A binder at this site on methionine aminopeptidase has to satisfy mixed chemistry. The surface is built mostly from loops, where charged side chains lie beside aromatic rings and exposed backbone. Covering the nonpolar parts can be favorable, but any polar group buried along the way gives up water and needs another partner.

Target sequence: MPISIKTKQEIAILREGGKRLAEILRAVAAEVKAGVSTHALNDLAEKLITERGDTPSFLGYSPSGAKRPFPAALCVSVNDEVVHGIPNETEKFLKEGDIVTLDAGLIHQGLFTDSAITVGVGKINEKAQKLIDVTKKSLSVGIKAVRAGATTGDIGYAIEKFVKPFGYGIVRELAGHGVGYAVHEEPFVPNFGKRGEGVVLKAGMVLAIEPMLNEGGAVVKLASDGYTYRTRDGSRSAHFEHTVVVTENGSDILTAS

Starting binder, a nanobody (VHH) of 126 residues: QVQLQESGGGLVQAGGSLTLSCAVSGLTYSILAVGWFRQAPGKEREFVAAINWLARTTYYTDSVKGRFTISRDNAKNTVFLQMNSLKPEDTAVYYCAAKPWTIRGDIDDPDAYAYWGQGTQVTVSS

This is the structural model for those sequences.
Amino acid sequence: MPISIKTKQEIAILREGGKRLAEILRAVAAEVKAGVSTHALNDLAEKLITERGDTPSFLGYSPSGAKRPFPAALCVSVNDEVVHGIPNETEKFLKEGDIVTLDAGLIHQGLFTDSAITVGVGKINEKAQKLIDVTKKSLSVGIKAVRAGATTGDIGYAIEKFVKPFGYGIVRELAGHGVGYAVHEEPFVPNFGKRGEGVVLKAGMVLAIEPMLNEGGAVVKLASDGYTYRTRDGSRSAHFEHTVVVTENGSDILTAS
Amino acid sequence: QVQLQESGGGLVQAGGSLTLSCAVSGLTYSILAVGWFRQAPGKEREFVAAINWLARTTYYTDSVKGRFTISRDNAKNTVFLQMNSLKPEDTAVYYCAAKPWTIRGDIDDPDAYAYWGQGTQVTVSS
């Protein structure tokens, strides 16, 4: 598919949808505590999306290679689950010390935004907190590399260079992507790379930038549910994501409130 | 669309070496990885090796580790499979394939690959 440039009117709609999504993720994160079921977190996310007239973009989504549609509005990925954890097929309860990634998308007036945050469940140890903090900062570092004339490789390079001294595995089999007219669009936005490589960014491109960092090695594996990616070595993984629009001299975060 | 063209197959004696090439063209920015798979007559297609398109991280099936090397030319969209210490069991049609970032699945799963070359025969005689 060709890489799209969104109009000023489309960007205004994406900005409102992104603001709503940011508010929803904050509200869902406020309900994270020991003993809460992942099913309840999904129900809340779905309710908050739909009560304002929006649509959960992940519910019923069938990416290529999937044997069935995604069955939930919210991905809930706990500890060694990197992304796409299914919250509502088995009984899962959050426990003190867990880290949990909440990842949602919504459709507002026909346009898609995507965002994710990782939070701790109750008190978490220093290693878990550091993973969360570094992953969150790596997203900010990636976003700062965005401007018209930069490349997708510049974004990944910035993330990789920042992460390298911490020794975390940078997930290489999953990436950020274009977004706006669909859940996933071109271009591919890796969390690693070389300066100047990849797709040249143009003002009006809308990107989901989403570093995924593992305490251990970078390798992941797809679980038998067909959706959940786990770290191969069982180490914890954290994930942060924003939808941004490329501007002439930088970017705007659309998934901010 | 991505197109893949293999070359470099042929007949070689056991213990010998061969280099396969895969020319990749089209929308290459959409590619996560390029892999080599092989299929002997009457058998299922099996994973041999893969390289992440950008990071150059390499993956190998156990039976070829230490003997085969996958690499990518920095200046060209060409992936190479250097095959050393060849055995009769390596005899197969070798396919290169491209995995886009949009298709779910592990790097060694042929169902995760969307684009396939036509294959090149490698025959290892004892």

All structures and changes in binding were computed, not measured. Residues are numbered sequentially along each chain, not by an antibody scheme. A script chose the replacements, all in the binder, and each mutant was built from and compared with the best design so far, called the template.

All three binding loops initially met the target. In CDR1, Tyr29 lay against target Glu186 and Val199. CDR2 covered target Arg172, Pro190 and Phe192, while CDR3 reached from target Phe188 to Ser64, Leu222 and Tyr229.

## Mutant 1: Ile103Gln/Arg104Leu

Of the starting design and the Ile103Gln/Arg104Leu mutant, the better predicted binder was the mutant. In CDR3, Gln103 kept the isoleucine's contact with target Ser64 and added Gly65. Arg104 had hydrogen-bonded to target His84 and the backbone of Gly226 and Tyr227. Leucine gave up those bonds but kept the backbone bond to target Ser64, and extended the packing from Pro63 and Tyr227 to Gly65, Ala66 and Tyr229.

A compact nonpolar side chain may suit this ring-lined patch without the cost of burying a charge, although neither replacement was tested alone. The mutant became the template.

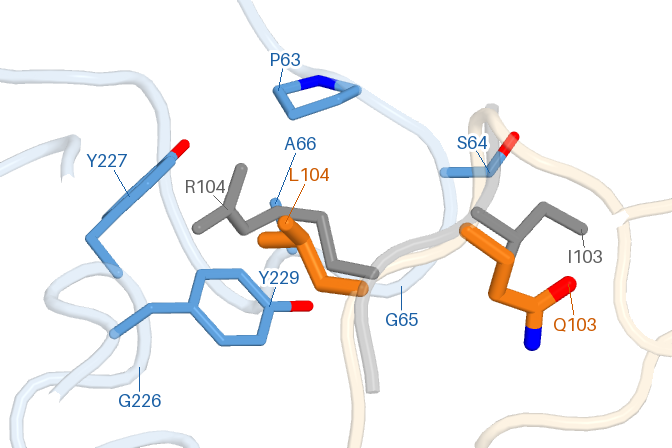
Ile103Gln/Arg104Leu near target Pro63, Ser64, Tyr227 and Tyr229, with old side chains in gray, new ones in orange and target residues in blue. These views use one predicted model apiece and draw its polar contacts as dashes; a bond that most other predictions lack is treated as absent in the text.

## Mutant 2: Tyr29Trp

Tyr29Trp moved predicted binding essentially nowhere. In the template, this CDR1 tyrosine only grazed target Glu186 and Phe188, whereas tryptophan rested against Glu186. A larger ring beside a charged side chain apparently offered little, and the template was retained.

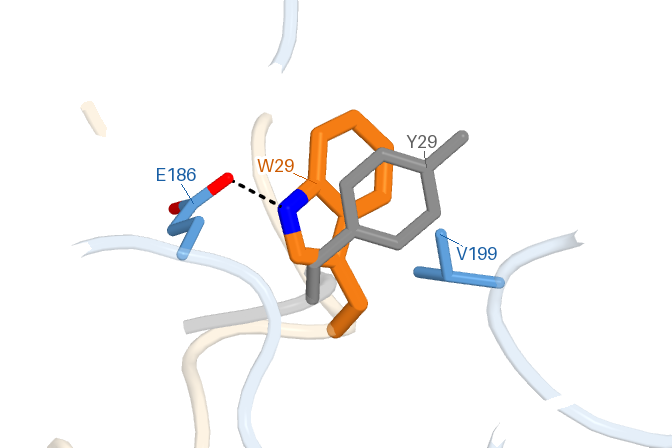
Tyr29Trp beside target Glu186 and Val199.

## Mutant 3: Tyr29Gln/Thr57Ser

Tyr29Gln/Thr57Ser left the computed affinity about as it was. Gln29 made only glancing contact with target Phe188, and Ser57 in CDR2, like the threonine before it, hardly reached target Arg172. Binder Leu104 also lost its packing against target Tyr229. The replacements seemed to trade one marginal contact for another, and neither was kept.

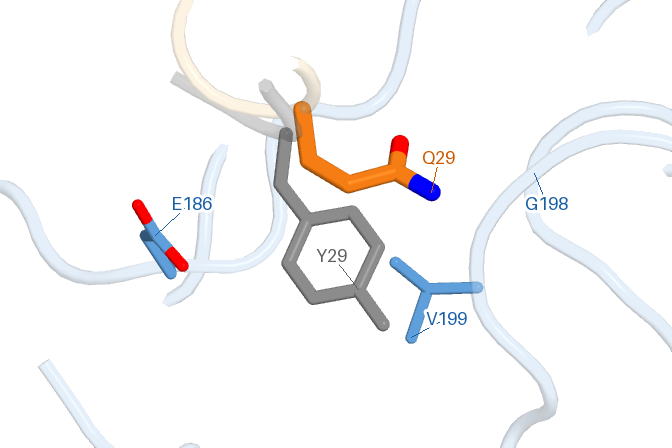
Tyr29Gln with target Glu186, Gly198 and Val199.

## Mutant 4: Asp106Leu

Between the template and the Asp106Leu mutant, the template was predicted to bind better. Asp106 in CDR3 had lain against target Lys221 and Leu222 and hydrogen-bonded to the Leu222 backbone. Leucine spread the packing to target Val220 and Tyr229, but the bond disappeared. In this template, the added nonpolar contact probably did not repay the loss of a partner for the strand backbone. Aspartate stayed.

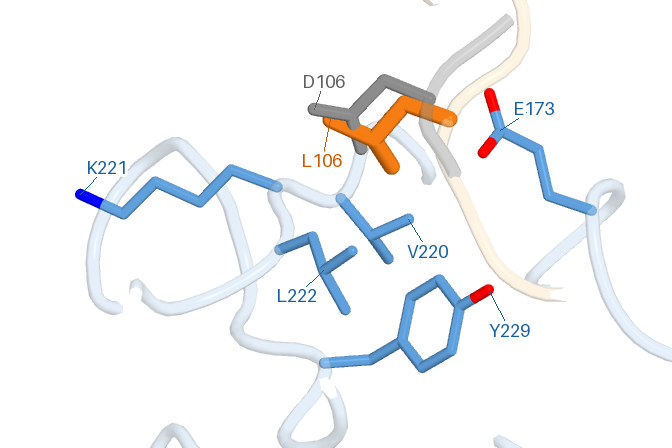
Asp106Leu among target Val220, Lys221, Leu222 and Tyr229.

## Mutant 5: Thr57Asp

Thr57Asp pushed predicted binding upward. Where threonine had merely brushed target Arg172, aspartate formed a salt bridge with it. As the only replacement, it accounted for the gain, most likely by setting a negative carboxylate beside the positive guanidinium group. It was carried forward.

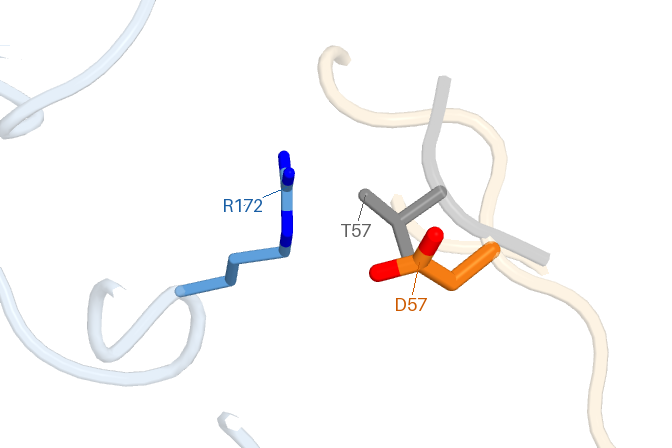
Thr57Asp next to target Arg172.

## Mutant 6: Tyr29Thr/Leu104His/Gly105Asn

Tyr29Thr/Leu104His/Gly105Asn weakened the modelled affinity. Binder position 29 shifted from target Gly198 to Val199. His104 gained hydrogen bonds with target Gly226 and Tyr229 but lost leucine's packing against Gly65, Ala66 and Tyr229. Asn105 bonded to the backbone of target Gly65, while the bond from glycine's backbone to target Tyr229 was lost.

New polar contacts, including a salt bridge between binder Asp111 and target Lys67, did not rescue the mutant. A poorer fit of CDR3 was a plausible cause, though the replacements could not be separated. None was kept.

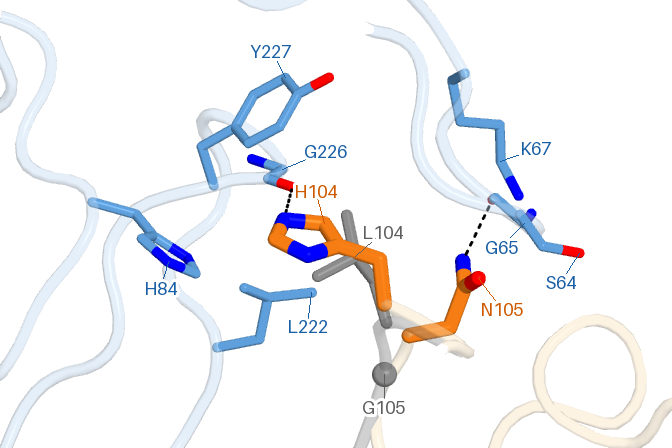
Leu104His/Gly105Asn near target Ser64, Gly65, Gly226 and Tyr227.

## Mutant 7: Ser30Arg/Trp101His/Gln103Glu

Of the template and Ser30Arg/Trp101His/Gln103Glu, the template was by far the better predicted binder and was retained. The mutant could not be placed reliably on the target, so its contacts were unknown. In the template, Ser30 skimmed target Glu186 and Phe188, Gln103 touched target Ser64, and Trp101 lay across target Glu173, Leu174, Ala175, Phe188, Pro190 and Phe192. Shrinking that broad CDR3 indole to a polar imidazole may have been costly, but the added charges could also have contributed.

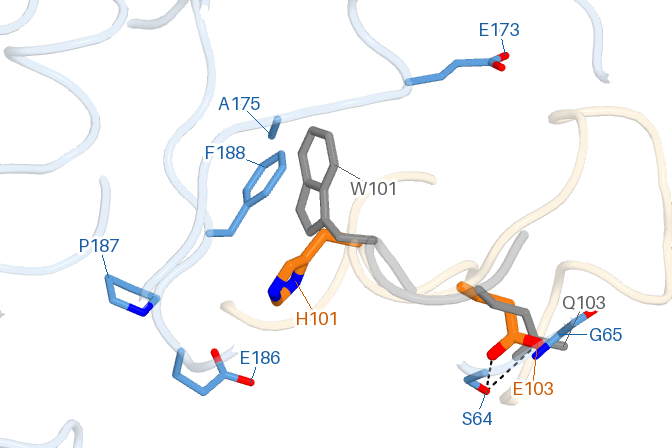
Trp101His/Gln103Glu with target Ser64, Glu173, Ala175 and Phe188.

## Mutant 8: Tyr29Ser/Gly105Ala

Tyr29Ser/Gly105Ala drove predicted binding sharply downward, and no dependable model of the complex emerged. Binder Tyr29 had touched target Gly198, and the Gly105 backbone had bonded to target Tyr229. Glycine permits tight approaches and backbone angles that even alanine disfavors. Since position 29 had tolerated other residues, the lost glycine was the likelier cause, although this was not isolated. The template stood.

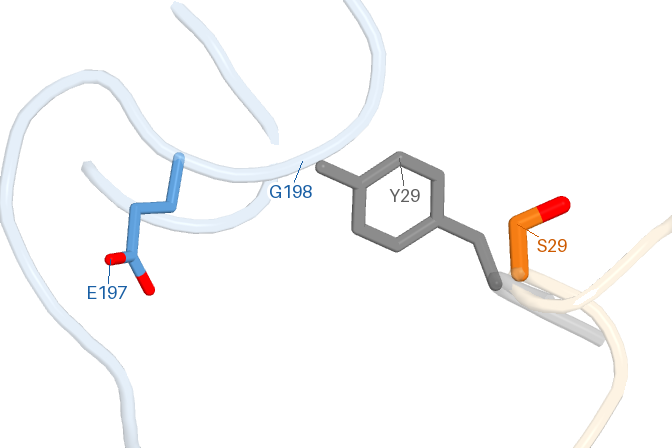
Tyr29Ser beside target Glu197 and Gly198.

## Mutant 9: Leu54Tyr/Thr102Ser/Asp106Gln

Leu54Tyr/Thr102Ser/Asp106Gln greatly weakened the computed affinity. Leu54 in CDR2 had packed against target Phe192, and Thr102 in CDR3 against target Phe188. Their replacements scarcely reached those rings. Gln106 preserved the aspartate's contacts, including the bond to the backbone of target Leu222. Looser coverage of the phenylalanines therefore seemed a better explanation than the change at 106, though the loss of its charge could not be excluded. The mutant was discarded.

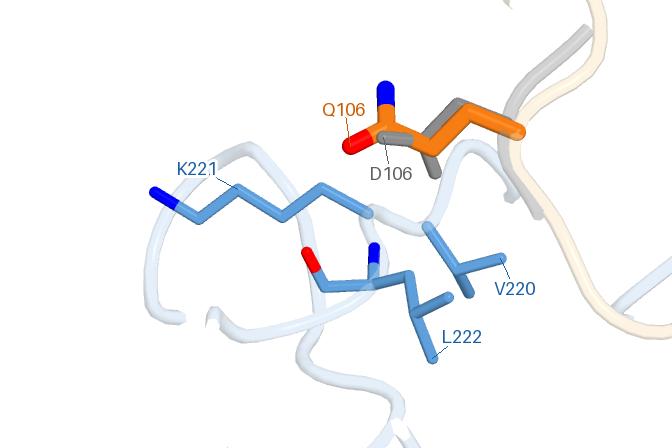
Asp106Gln along target Val220, Lys221 and Leu222.

## Mutant 10: Tyr29Trp

Between the template, now carrying Asp57, and its Tyr29Trp mutant, neither was clearly the better predicted binder. Tryptophan kept the tyrosine's contact with target Gly198 and added Glu197. As before, extra contact from this ring alone made no evident difference, and tyrosine remained.

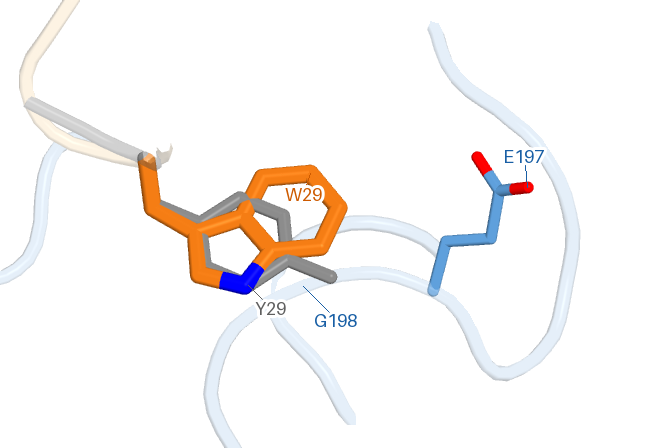
Tyr29Trp near target Glu197 and Gly198.

## Mutant 11: Ser30Arg/Leu104Trp

Ser30Arg/Leu104Trp pushed modelled binding downward. Arg30 in CDR1 turned a faint contact with target Glu186 into a salt bridge. Trp104 kept the leucine's partners, reached target His84 and bonded to the backbone of target Gly226. Elsewhere, binder Tyr29 lost target Gly198 and binder Trp101 lost target Glu173.

The contacts did not readily explain the decline, although the bulkier residues may have strained the fit. The template was unchanged.

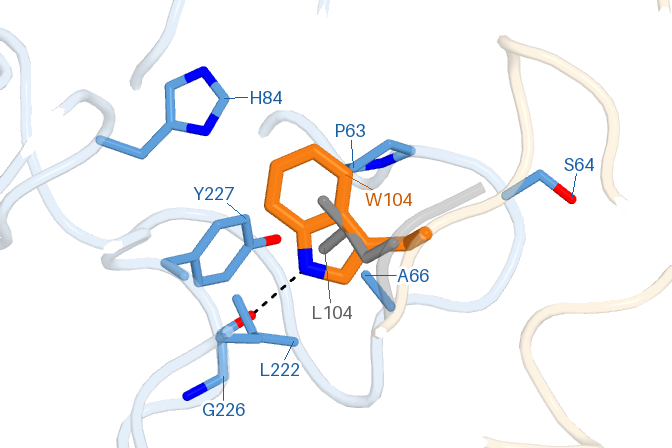
Leu104Trp among target Pro63, His84, Gly226 and Tyr227.

## Mutant 12: Tyr29Trp/Thr102Lys

Tyr29Trp/Thr102Lys improved the predicted affinity, and both replacements entered the template. Trp29 spread over target Glu197, Gly198 and Val199, where tyrosine had covered only Gly198. Lys102 lay against target Phe188, as threonine had.

Because Tyr29Trp alone had been neutral on the same template, the gain appeared to require Lys102, by itself or together with tryptophan. Lysine can pack through its methylene chain, and its charge may suit the nearby target Glu185 and Glu186, but no salt bridge was seen.

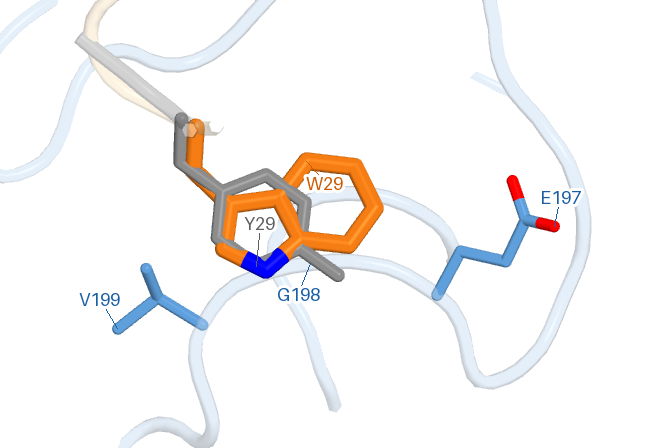
Tyr29Trp with target Glu197, Gly198 and Val199.

## Mutant 13: Asn52Phe/Gln103Val/Asp106Leu

Of the template and Asn52Phe/Gln103Val/Asp106Leu, the mutant was expected to bind better, and it became the template. In CDR2, Phe52 packed against target Arg172 and Glu173, which asparagine had only grazed. Val103 kept target Ser64 but released Gly65. Leu106 exchanged the hydrogen bond to target Leu222 for broader packing across Glu173, Val220, Lys221, Leu222 and Tyr229. Binder Leu32 and Leu54 both gained contact with target Phe188, while binder Tyr59 lost a hydrogen bond to target Glu173.

Asp106Leu had been unfavorable alone in an earlier template. Either its new surroundings suited it better or the accompanying replacements outweighed its cost.

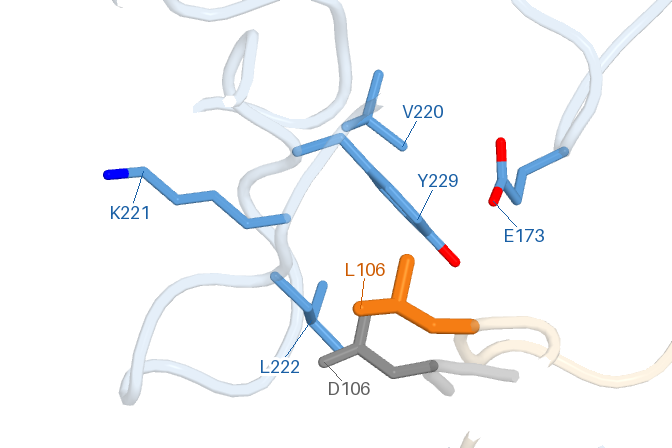
Asp106Leu with target Glu173, Val220, Lys221, Leu222 and Tyr229.

## Mutant 14: Trp29His/Trp101Met

Trp29His/Trp101Met sent computed binding steeply downward. His29 retained the contact with target Val199. In this template, Trp101 lay along target His177 and the stretch from His184 to Phe188, and hydrogen-bonded to Glu186. Methionine touched only target Leu174, Ala175 and Phe188. A flexible thioether offers neither the flat face nor the NH donor of an indole, which made position 101 the more probable source of the loss. Both tryptophans stayed.

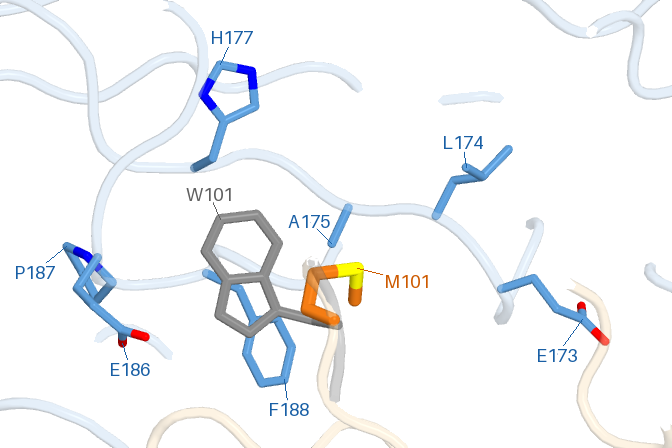
Trp101Met among target Leu174, Ala175, His177, Glu186 and Phe188.

## Mutant 15: Leu106Tyr

Leu106Tyr severely weakened the predicted affinity and left no trustworthy bound structure. Leucine had fitted among target Glu173, Tyr229 and the strand from Val220 to Leu222. Aspartate, glutamine and leucine had all been accommodated there, so the rigid, larger ring may simply have lacked room. Leucine was retained.

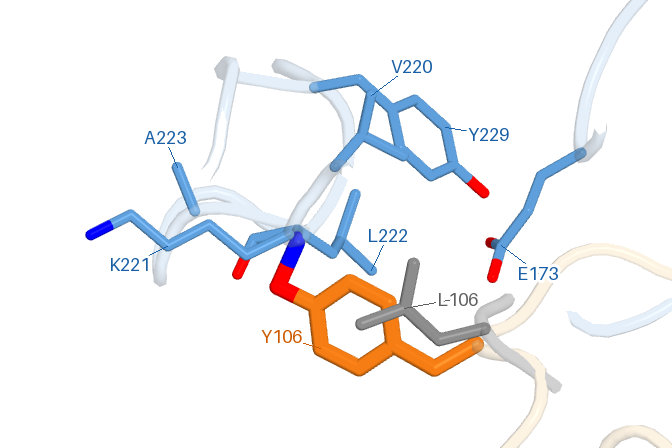
Leu106Tyr near target Glu173, Val220, Leu222 and Tyr229.

## Mutant 16: Arg56Tyr/Asp57Glu/Gly105Asp

Between the template and Arg56Tyr/Asp57Glu/Gly105Asp, the template was predicted to bind far better. The mutant's position on the target was unresolved. In the template, Arg56 in CDR2 formed a salt bridge with target Glu197 despite the like charge of target Lys194 nearby, Asp57 paired with target Arg172, and the Gly105 backbone bonded to target Tyr229. Removing the arginine's charge, lengthening the acid or giving glycine a side chain could each have disturbed these contacts. None was adopted.

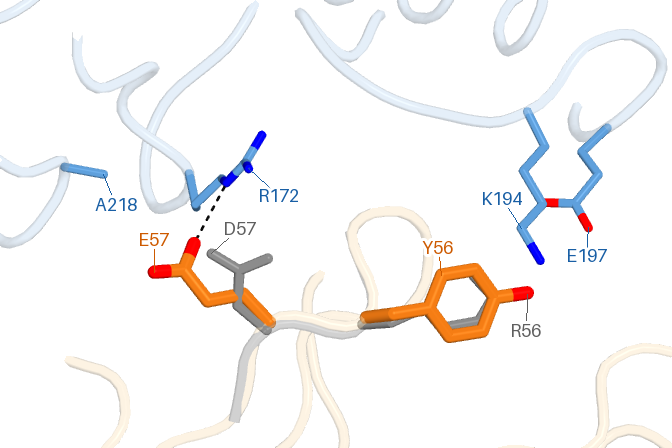
Arg56Tyr/Asp57Glu with target Arg172, Lys194 and Glu197.

## The resulting design

The best design was mutant 13, which was predicted to bind far better than the starting nanobody and gave a confidently modelled interface. It carried Tyr29Trp/Asn52Phe/Thr57Asp/Thr102Lys/Ile103Val/Arg104Leu/Asp106Leu.

Final sequence: QVQLQESGGGLVQAGGSLTLSCAVSGLTWSILAVGWFRQAPGKEREFVAAIFWLARDTYYTDSVKGRFTISRDNAKNTVFLQMNSLKPEDTAVYYCAAKPWKVLGLIDDPDAYAYWGQGTQVTVSS

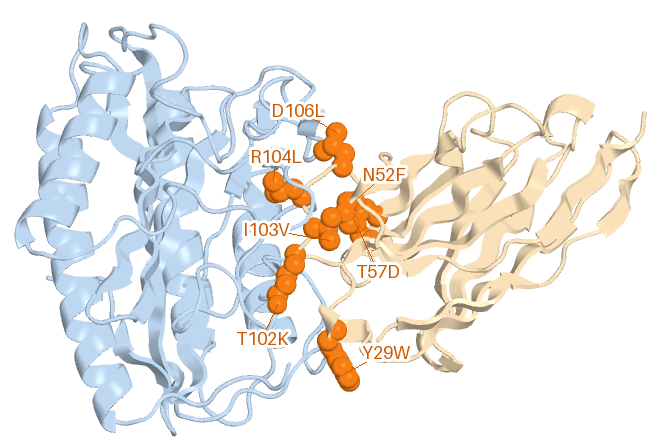
The whole final complex, with the target in pale blue, the binder in pale orange and side chains that differ from the start as orange spheres.

The predictions favored a binder whose CDR3 carried much of the interface. Tryptophan at 101 supplied a broad ring and a hydrogen bond near target Glu186 and Phe188. Leucine at 104 covered target Pro63, Tyr227 and Tyr229, and the backbone of binder residues 104 and 105 bonded to target Ser64 and Tyr229. In CDR2, the clearest preference was aspartate at 57, opposite target Arg172, with Leu54 covering target Phe188 and Phe192 and Arg56 pairing with target Glu197. Binder Trp29, Phe52, Lys102, Val103 and Leu106 were favored only as parts of combinations, and position 29 was comparatively tolerant.

The predictions argued against tyrosine at 106. Every mutant that replaced binder Trp101, Leu104 or Gly105 also fared worse, although always with other replacements present. Extra contacts alone were no guarantee of better predicted binding. The favored design combined close nonpolar packing and well-placed charge pairs with intact backbone hydrogen bonds at 104 and 105.